# Mutations in an antibody Fv against an HxlR family regulator

The target was a bacterial HxlR family transcriptional regulator.

Target sequence: MSTHEKSGCPINLSLELVGDRWTLLIIRDLVFAGKRHFREFLQSDEGISSRTLAERLQTLQDEGILTRSDDPTHGLKTVYRLTEAGIDLLPVLATLGAWGSKHRKADDKLARIAEELTAGGEAALEQMKTALRAEHIV

Starting Fv, numbered sequentially along each chain: VH: QVQLVQSGAEVQKPGASVKVSCKASGYTFTMYIMNWVRQATGQGLEWMGWMLPKADLTGYAQKFQGRVTLTRNTSISTAYMELTSLRSEDTAVYYCATTPWFFFFLLRGFDYWGQGTLVTVSS VL: DIQLTQSPSSLSASVGDSVTITCRASQGIDFFLAWYQQRPGKVPEVLIYAADELQSGVPSRFSGSGSGTDFTLTISSLQPEDVATYYCQKNKFRTSTFGQGTRLEIK

A model of the two together, with the target as the first chain:
């Protein structure tokens, strides 16, 4: 237990969980790329190492953002799924992507996808969350 | 291999309804959006709506809002399109077609199509 | 509603020709556009997605270009099996629209 008082700021508390360079990319892959298996996450363009990926997936499970189960039809593959808390990161990703599209040099097509995520407002995001719940919450 | 097999041709009178089925195999039914598209003889393609089977979410083209209902039975991997208050202008071949539901795949076209179902509306 | 207008409505060309079909959107749609081929008596098949990305298994003589409101499908070195009607399709989140089609014949 730390002997120093930590900030109770909600932004700081969020960064303590998702503030590394990999965690939100893993969530992006679960949400937007349909990835569910370790090997799929490992092949992200950003080049995460298998050691780092394993550590982040374990942390996300421990913190209640992901669940894991074994795929009985593929005995060598673990399936990762988002929880409600994980699905609630969708609006965060959408806003972060829109910000990146505006202020960074983004791929043109990916930038327009990111902008489209916010164009339909809360109703469109809620519809996406409903689809994610149906896929992930078993 | 992915297959979409549709129900057989229908003949209906004006004012009636029709329900076309689309049975999917060779992929995870609940991970794809099912779209419905029609084509009158000698005419172009007309998108009618989409449905996500797992969540029972739908969206309809404005032209068909109120007349079309998209449903499914996930236990048999089957999608349904019901069109009501039929008119002679509704005579067409009706297709089901799939797209992955993930947002990046919305840039994609409809990857797999059913064989089509002719619906004829005549008095 | 966004309307897609294709030009020409029909065209006739010889084997080996290069042909161009255009699609104009009534409003900007960025690159949310796909191209389809429908051969006589067959179901439609996607050729190009995201304006210029070639679908797996489609011959490289097909190419797409454009963004915003003006889009082009090009078929270089036309082959006999390219006799078809070609459609553009706008796909944005939650909505879709097809163009009216372009019929291609070989003379």
């Amino acid at each position: 237990m730390s002997t120093h008082e930590k900030s109770g700021c909600p932004i700081n508390l969020s960064l303590e969980l998702v503030g590394d360079r990999w965690t939100l990319l893993i969530i992006r892959d679960l949400v937007f790329a349909g990835k569910r298996h370790f090997r799929e996450f490992l092949q992200s363009d950003e080049g995460i190492s298998s050691r780092t990926l394993a550590e982040r997936l374990q942390t996300l499970q421990d913190e209640g953002i992901l669940t894991r189960s074994d795929d009985p039809t593929h005995g060598l593959k673990t399936v990762y799924r988002l929880t409600e808390a994980g699905i609630d990161l969708l609006p965060v990703l959408a806003t972060l992507g829109a910000w990146g599209s505006k202020h960074r040099k983004a791929d043109d097509k990916l930038a327009r996808i990111a902008e489209e995520l916010t164009a339909g407002g809360e109703a469109a995001l809620e519809q996406m969350k409903t689809a994610l719940r149906a896929e992930h919450i078993v | 291999q992915v297959q979409l097999v549709q129900s057989g041709a229908e003949v209906q009178k004006p004012g009636a309804s029709v329900k076309v089925s689309c049975k999917a195999s060779g992929y995870t039914f609940t991970m794809y959006i099912m779209n419905w598209v029609r084509q009158a003889t000698g005419q172009g393609l007309e998108w009618m709506g989409w449905m996500l089977p797992k969540a029972d979410l739908t969206g309809y083209a404005q032209k068909f809002q109120g007349r079309v209902t998209l449903t499914r039975n996930t236990s048999i991997s089957t999608a349904y399109m019901e069109l009501t208050s039929l008119r002679s202008e509704d005579t067409a071949v009706y297709y089901c077609a799939t797209t992955p539901w993930f947002f990046f795949f919305l840039l994609r076209g409809f990857d797999y199509w059913g064989q089509g179902t002719l619906v004829t509306v005549s008095s | 509603d966004i309307q897609l207008t294709q030009s020409p409505s029909s065209l006739s060309a010889s084997v080996g020709d290069s042909v161009t079909i255009t699609c104009r959107a009534s409003q900007g749609i960025d690159f949310f556009l796909a191209w389809y081929q429908q051969r006589p008596g067959k179901v439609p098949e996607v050729l190009i997605y995201a304006a210029d990305e070639l679908q797996s298994g489609v011959p490289s003589r097909f190419s797409g270009s454009g963004s915003g409101t003006d889009f082009t499908l090009t078929i270089s070195s036309l082959q006999p099996e390219d006799v078809a009607t070609y459609y553009c399709q706008k796909n944005k989140f939650r909505t879709s629209t097809f163009g009216q089609g372009t019929r291609l014949e070989i003379k």

Every structure described here, like every gain, loss or unchanged result, was estimated by computation rather than measured.

## Heavy L106->I

The first design carried L106->I in heavy CDR3, where the leucine had no stable contact with the target. It scored below the starting Fv and could not be placed reliably on the target. Branching nearer the backbone may have disturbed the loop.

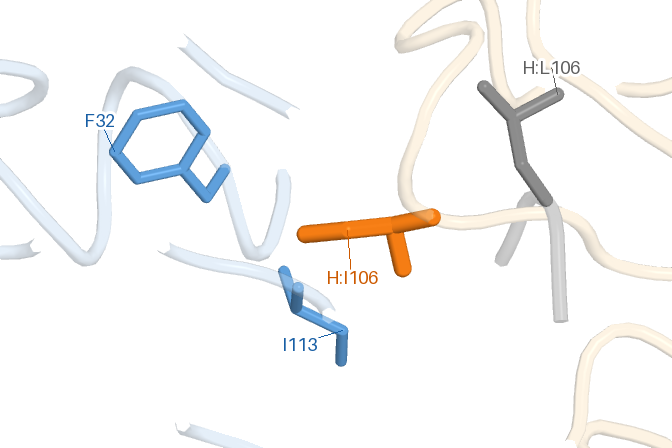
Heavy L106->I near target F32 and I113, with the old side chain gray, the new one orange and target residues blue. Here and below, any dashes link polar atoms that lie close in one sampled model; some don't hold up in repeat predictions, and the text doesn't count them.

## Heavy F29->S

F29->S replaced a heavy CDR1 phenylalanine that made no lasting target contact. The result was a large predicted gain, and the mutation was carried forward. Serine made no lasting contact either, so the contacts did not explain the gain, though an effect on loop shape was possible.

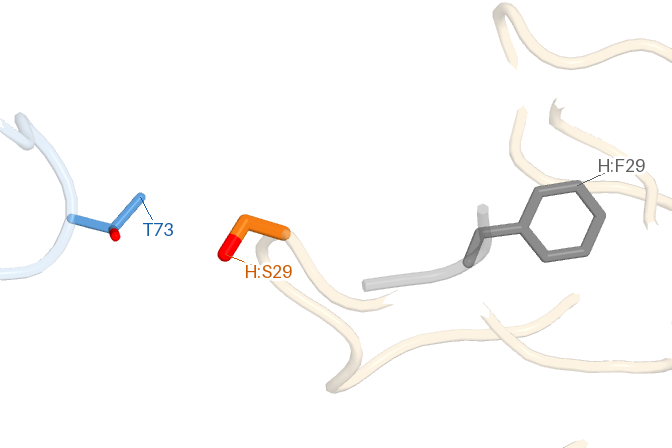
Heavy F29->S near target T73, with the earlier binder superimposed on the new pose.

## Heavy F104->Y and light D52->E

Heavy F104->Y changed a CDR3 ring that rested on target L110, while light D52->E lengthened a CDR2 acid salt-bridged to target K109. This design scored below the best design so far. E52 kept the bridge and packed against K109, but Y104 held no consistent contact. The hydroxyl may have suited a nonpolar site poorly, although neither mutation was tested alone.

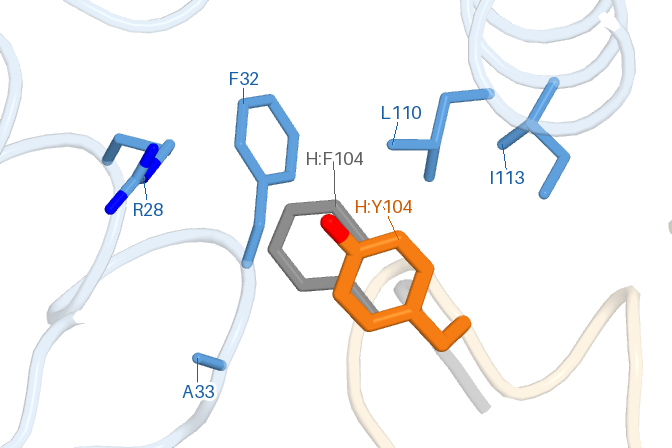
Heavy F104->Y with target R28, F32, A33, L110 and I113.

## Light E53->Q and R94->N

In the light chain, E53->Q neutralized another CDR2 salt-bridge partner of target K109, and R94->N shortened a CDR3 residue hydrogen-bonded to target Q127. A large predicted loss followed. N94 retained the hydrogen bond, whereas Q53 only grazed K109. The missing charge pair was a plausible cause, but removing the arginine could also have mattered.

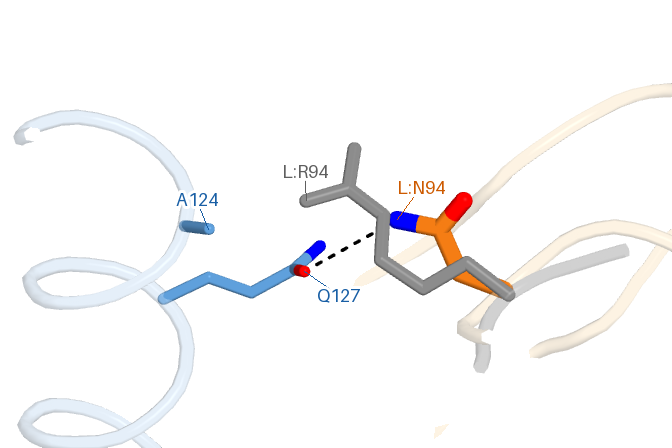
Light R94->N beside target A124 and Q127.

## Heavy K54->H and light F32->L

Heavy K54->H altered a CDR2 residue lying against target A134, and light F32->L removed a CDR1 ring that brushed target R112 and I113. The pair scored far below the best design so far. No dependable binding arrangement emerged, leaving the responsible mutation unidentified.

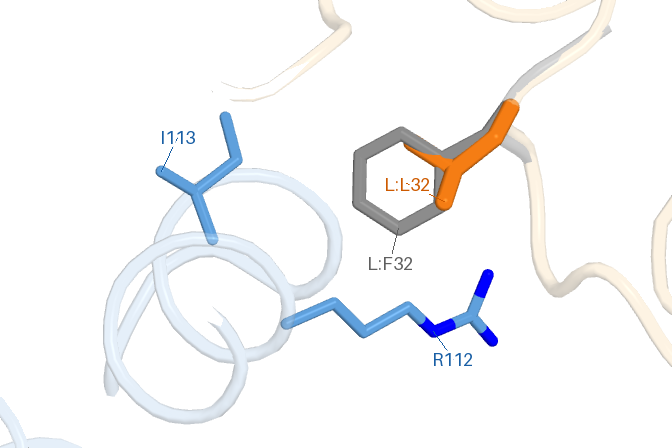
Light F32->L with target R112 and I113.

## Light A50->D

A50->D placed an acid in light CDR2, at a position whose backbone hydrogen-bonded to target K109. The prediction was essentially unchanged, and alanine was kept. The bond persisted, as might be expected of a backbone interaction. Heavy L57, heavy F104 and light F31 gained contacts with target A131, M128 and I113, respectively, while heavy A55 left target T130, with no evident net benefit.

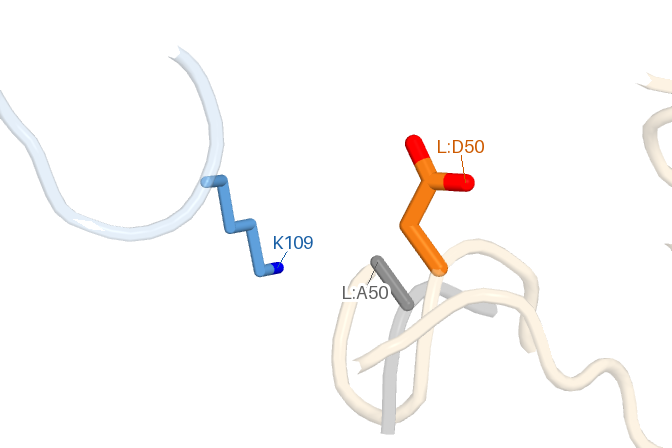
Light A50->D next to target K109.

## Light F93->A

F93->A removed a light CDR3 ring in marginal contact with target E116 and Q127. The design scored about level with the best design so far and was not adopted. A93 still skimmed E116, but light K92 lost a salt bridge to that glutamate, and the like-charged light D30 came near it. The ring appeared dispensable.

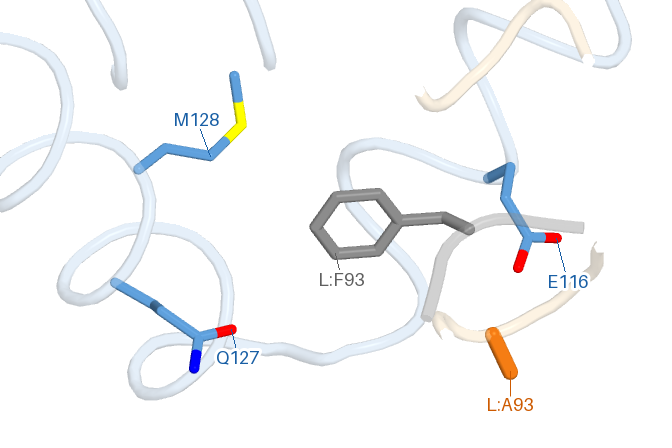
Light F93->A with target E116, Q127 and M128.

## Light D52->L

Light D52->L exchanged the aspartate paired with target K109 for a nonpolar residue of similar size. This brought a large predicted loss. The complex could no longer be modelled with confidence, suggesting that shape alone could not replace the negative charge.

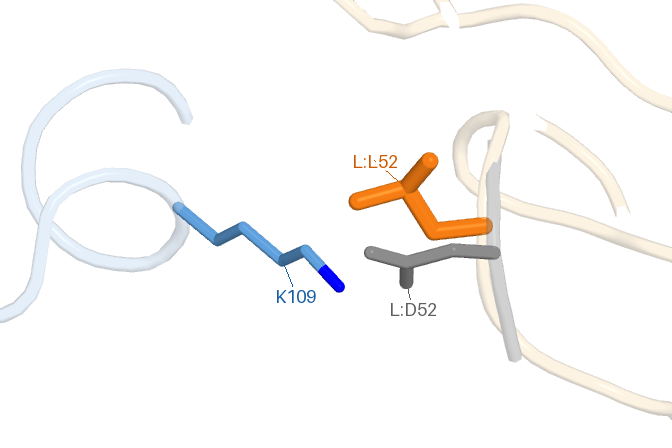
Light D52->L beside target K109.

## Heavy M31->W and K54->L

In the heavy chain, M31->W enlarged a CDR1 residue touching target A131 and E135, and K54->L replaced the lysine against target A134. The design scored far below the best design so far, and its position on the target was uncertain. Tryptophan may have crowded the helix, or the lysine may have mattered, since both designs lacking it fared poorly; neither isolated its effect.

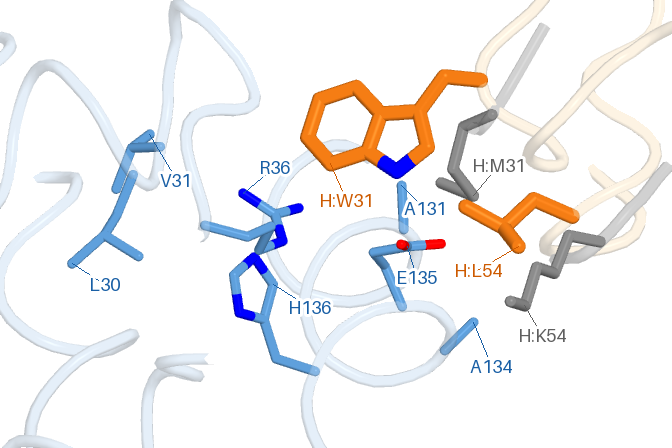
Heavy M31->W and K54->L among target residues including A131, A134 and E135.

## Light D52->Y

Light D52->Y put an aromatic ring in place of the acid bridging to target K109. The predicted loss was large. Tyrosine packed against the lysine, but the salt bridge disappeared, as did the backbone hydrogen bond from light A50. Together with the leucine result, this implied that K109 favored an opposite charge here. Glutamate had preserved that charge, and its design had lost less.

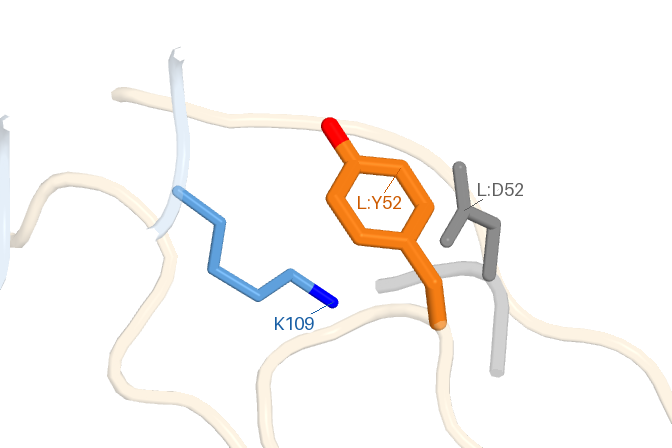
Light D52->Y next to target K109.

## Heavy W50->T and W101->P

Heavy W50->T replaced a CDR2 tryptophan that lightly touched target Q127, and heavy W101->P a CDR3 tryptophan packed against target A131. Together they scored far below the best design so far. No reliable complex was obtained. Losing two large rings, or constraining the loop with proline, may have reshaped the binding surface.

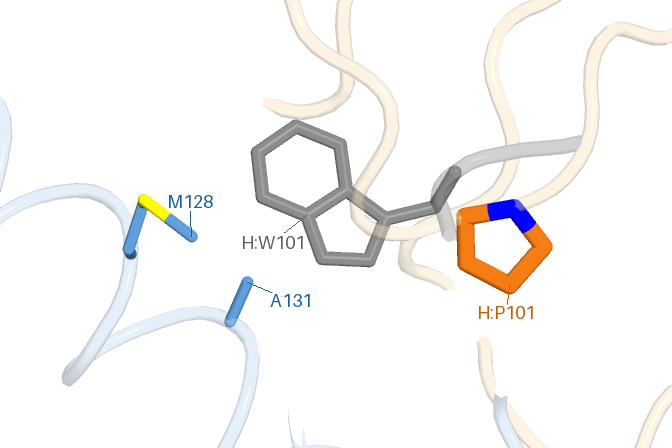
Heavy W101->P with target M128 and A131.

## Heavy W50->Q

Heavy W50->Q changed only the tryptophan that grazed target Q127. The outcome was a predicted loss. Glutamine found no stable target partner, although heavy A55 gained contact with target A131. Given how little target it touched, the tryptophan may have served mainly to support neighboring loops.

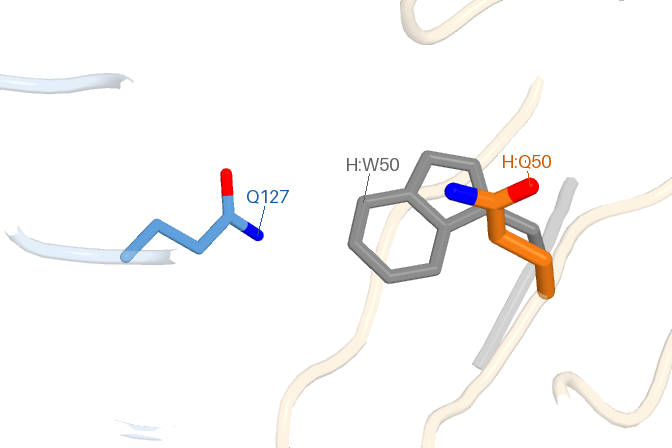
Heavy W50->Q near target Q127.

## Heavy F103->Y and light F31->K

Heavy F103->Y added a hydroxyl to a CDR3 ring resting on target L117 and M128, while light F31->K replaced a CDR1 ring lying against target D108, K109 and R112. A large predicted loss resulted, with no well-defined placement on the target. A hydroxyl among nonpolar side chains and a positive charge beside two basic residues were both plausible, but inseparable, causes.

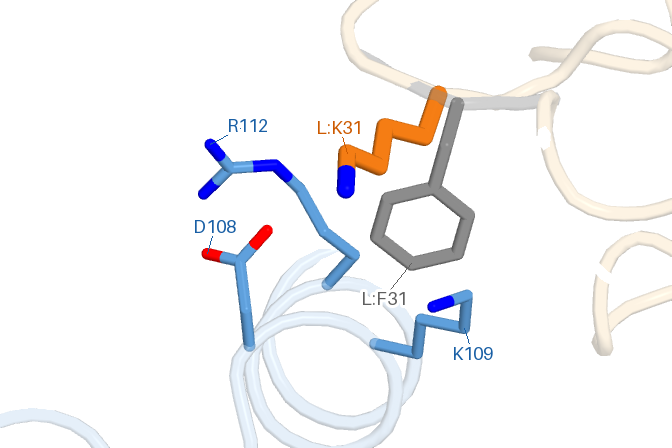
Light F31->K with target D108, K109 and R112.

## Heavy T30->G and F102->Y

Heavy T30->G removed a CDR1 side chain without persistent target contact, and heavy F102->Y modified a CDR3 ring touching target A33 and G34. This design scored far above the best design so far, and both mutations were carried forward.

Y102 kept those contacts, reached target F32 and E135, and hydrogen-bonded to E135. Heavy A55, F103 and F105 gained contacts with target A131, E116 and A33, respectively, while heavy A55 and L57 left target T130. The hydroxyl probably helped by engaging an acid while preserving ring packing, although a contribution from glycine could not be excluded.

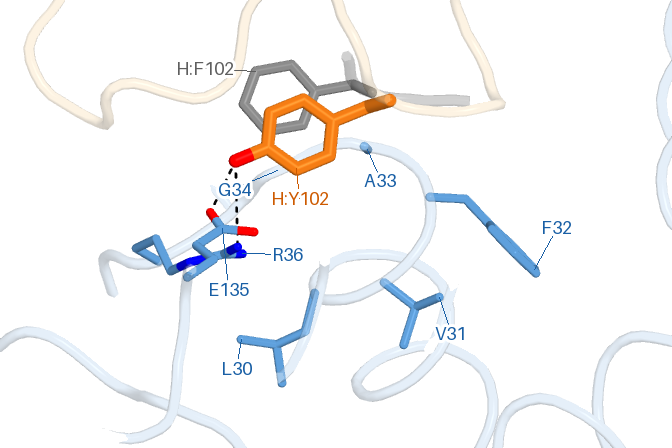
Heavy F102->Y among target residues including F32, A33, G34 and E135.

## Heavy M34->I and light E53->D

Heavy M34->I changed a CDR1 residue with no regular target contact, and light E53->D shortened an acid paired with target K109. There was no appreciable predicted gain or loss, and neither was retained. D53 maintained the salt bridge, suggesting that charge mattered more than length here.

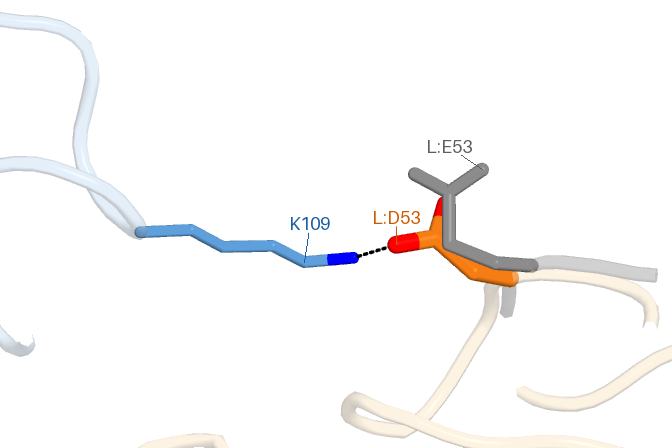
Light E53->D beside target K109.

## The final design and the target's preferences

The best design overall combined heavy F29->S, T30->G and F102->Y. It scored far above the starting Fv and had a confidently predicted interface.

Final sequence: VH: QVQLVQSGAEVQKPGASVKVSCKASGYTSGMYIMNWVRQATGQGLEWMGWMLPKADLTGYAQKFQGRVTLTRNTSISTAYMELTSLRSEDTAVYYCATTPWYFFFLLRGFDYWGQGTLVTVSS VL: DIQLTQSPSSLSASVGDSVTITCRASQGIDFFLAWYQQRPGKVPEVLIYAADELQSGVPSRFSGSGSGTDFTLTISSLQPEDVATYYCQKNKFRTSTFGQGTRLEIK

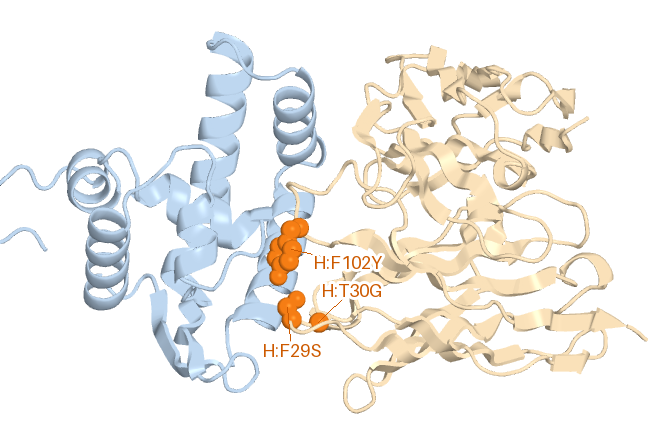
The final complex, with the target pale blue, the binder pale orange and side chains differing from the start as orange spheres.

The predictions favored an aromatic heavy CDR3 at the center of the interface. W101 packed against target M128, A131 and L132, and F103 against a largely nonpolar patch including I113, L117 and M128. Heavy F103 and F104 also formed backbone hydrogen bonds with target F32, while Y102 supplied a hydrogen bond to target E135. Small residues at heavy 29 and 30 accompanied the gains, though only serine was tested alone.

In the light chain, the predictions favored acids facing target K109, with aspartate at 52 and either acid at 53. They argued against uncharged replacements for light D52, and against heavy W50->Q and L106->I. Less certainly, because the evidence came from paired mutations, they favored keeping heavy M31, K54 and W101 and light F31 and F32, and avoiding hydroxyls on heavy F103 and F104.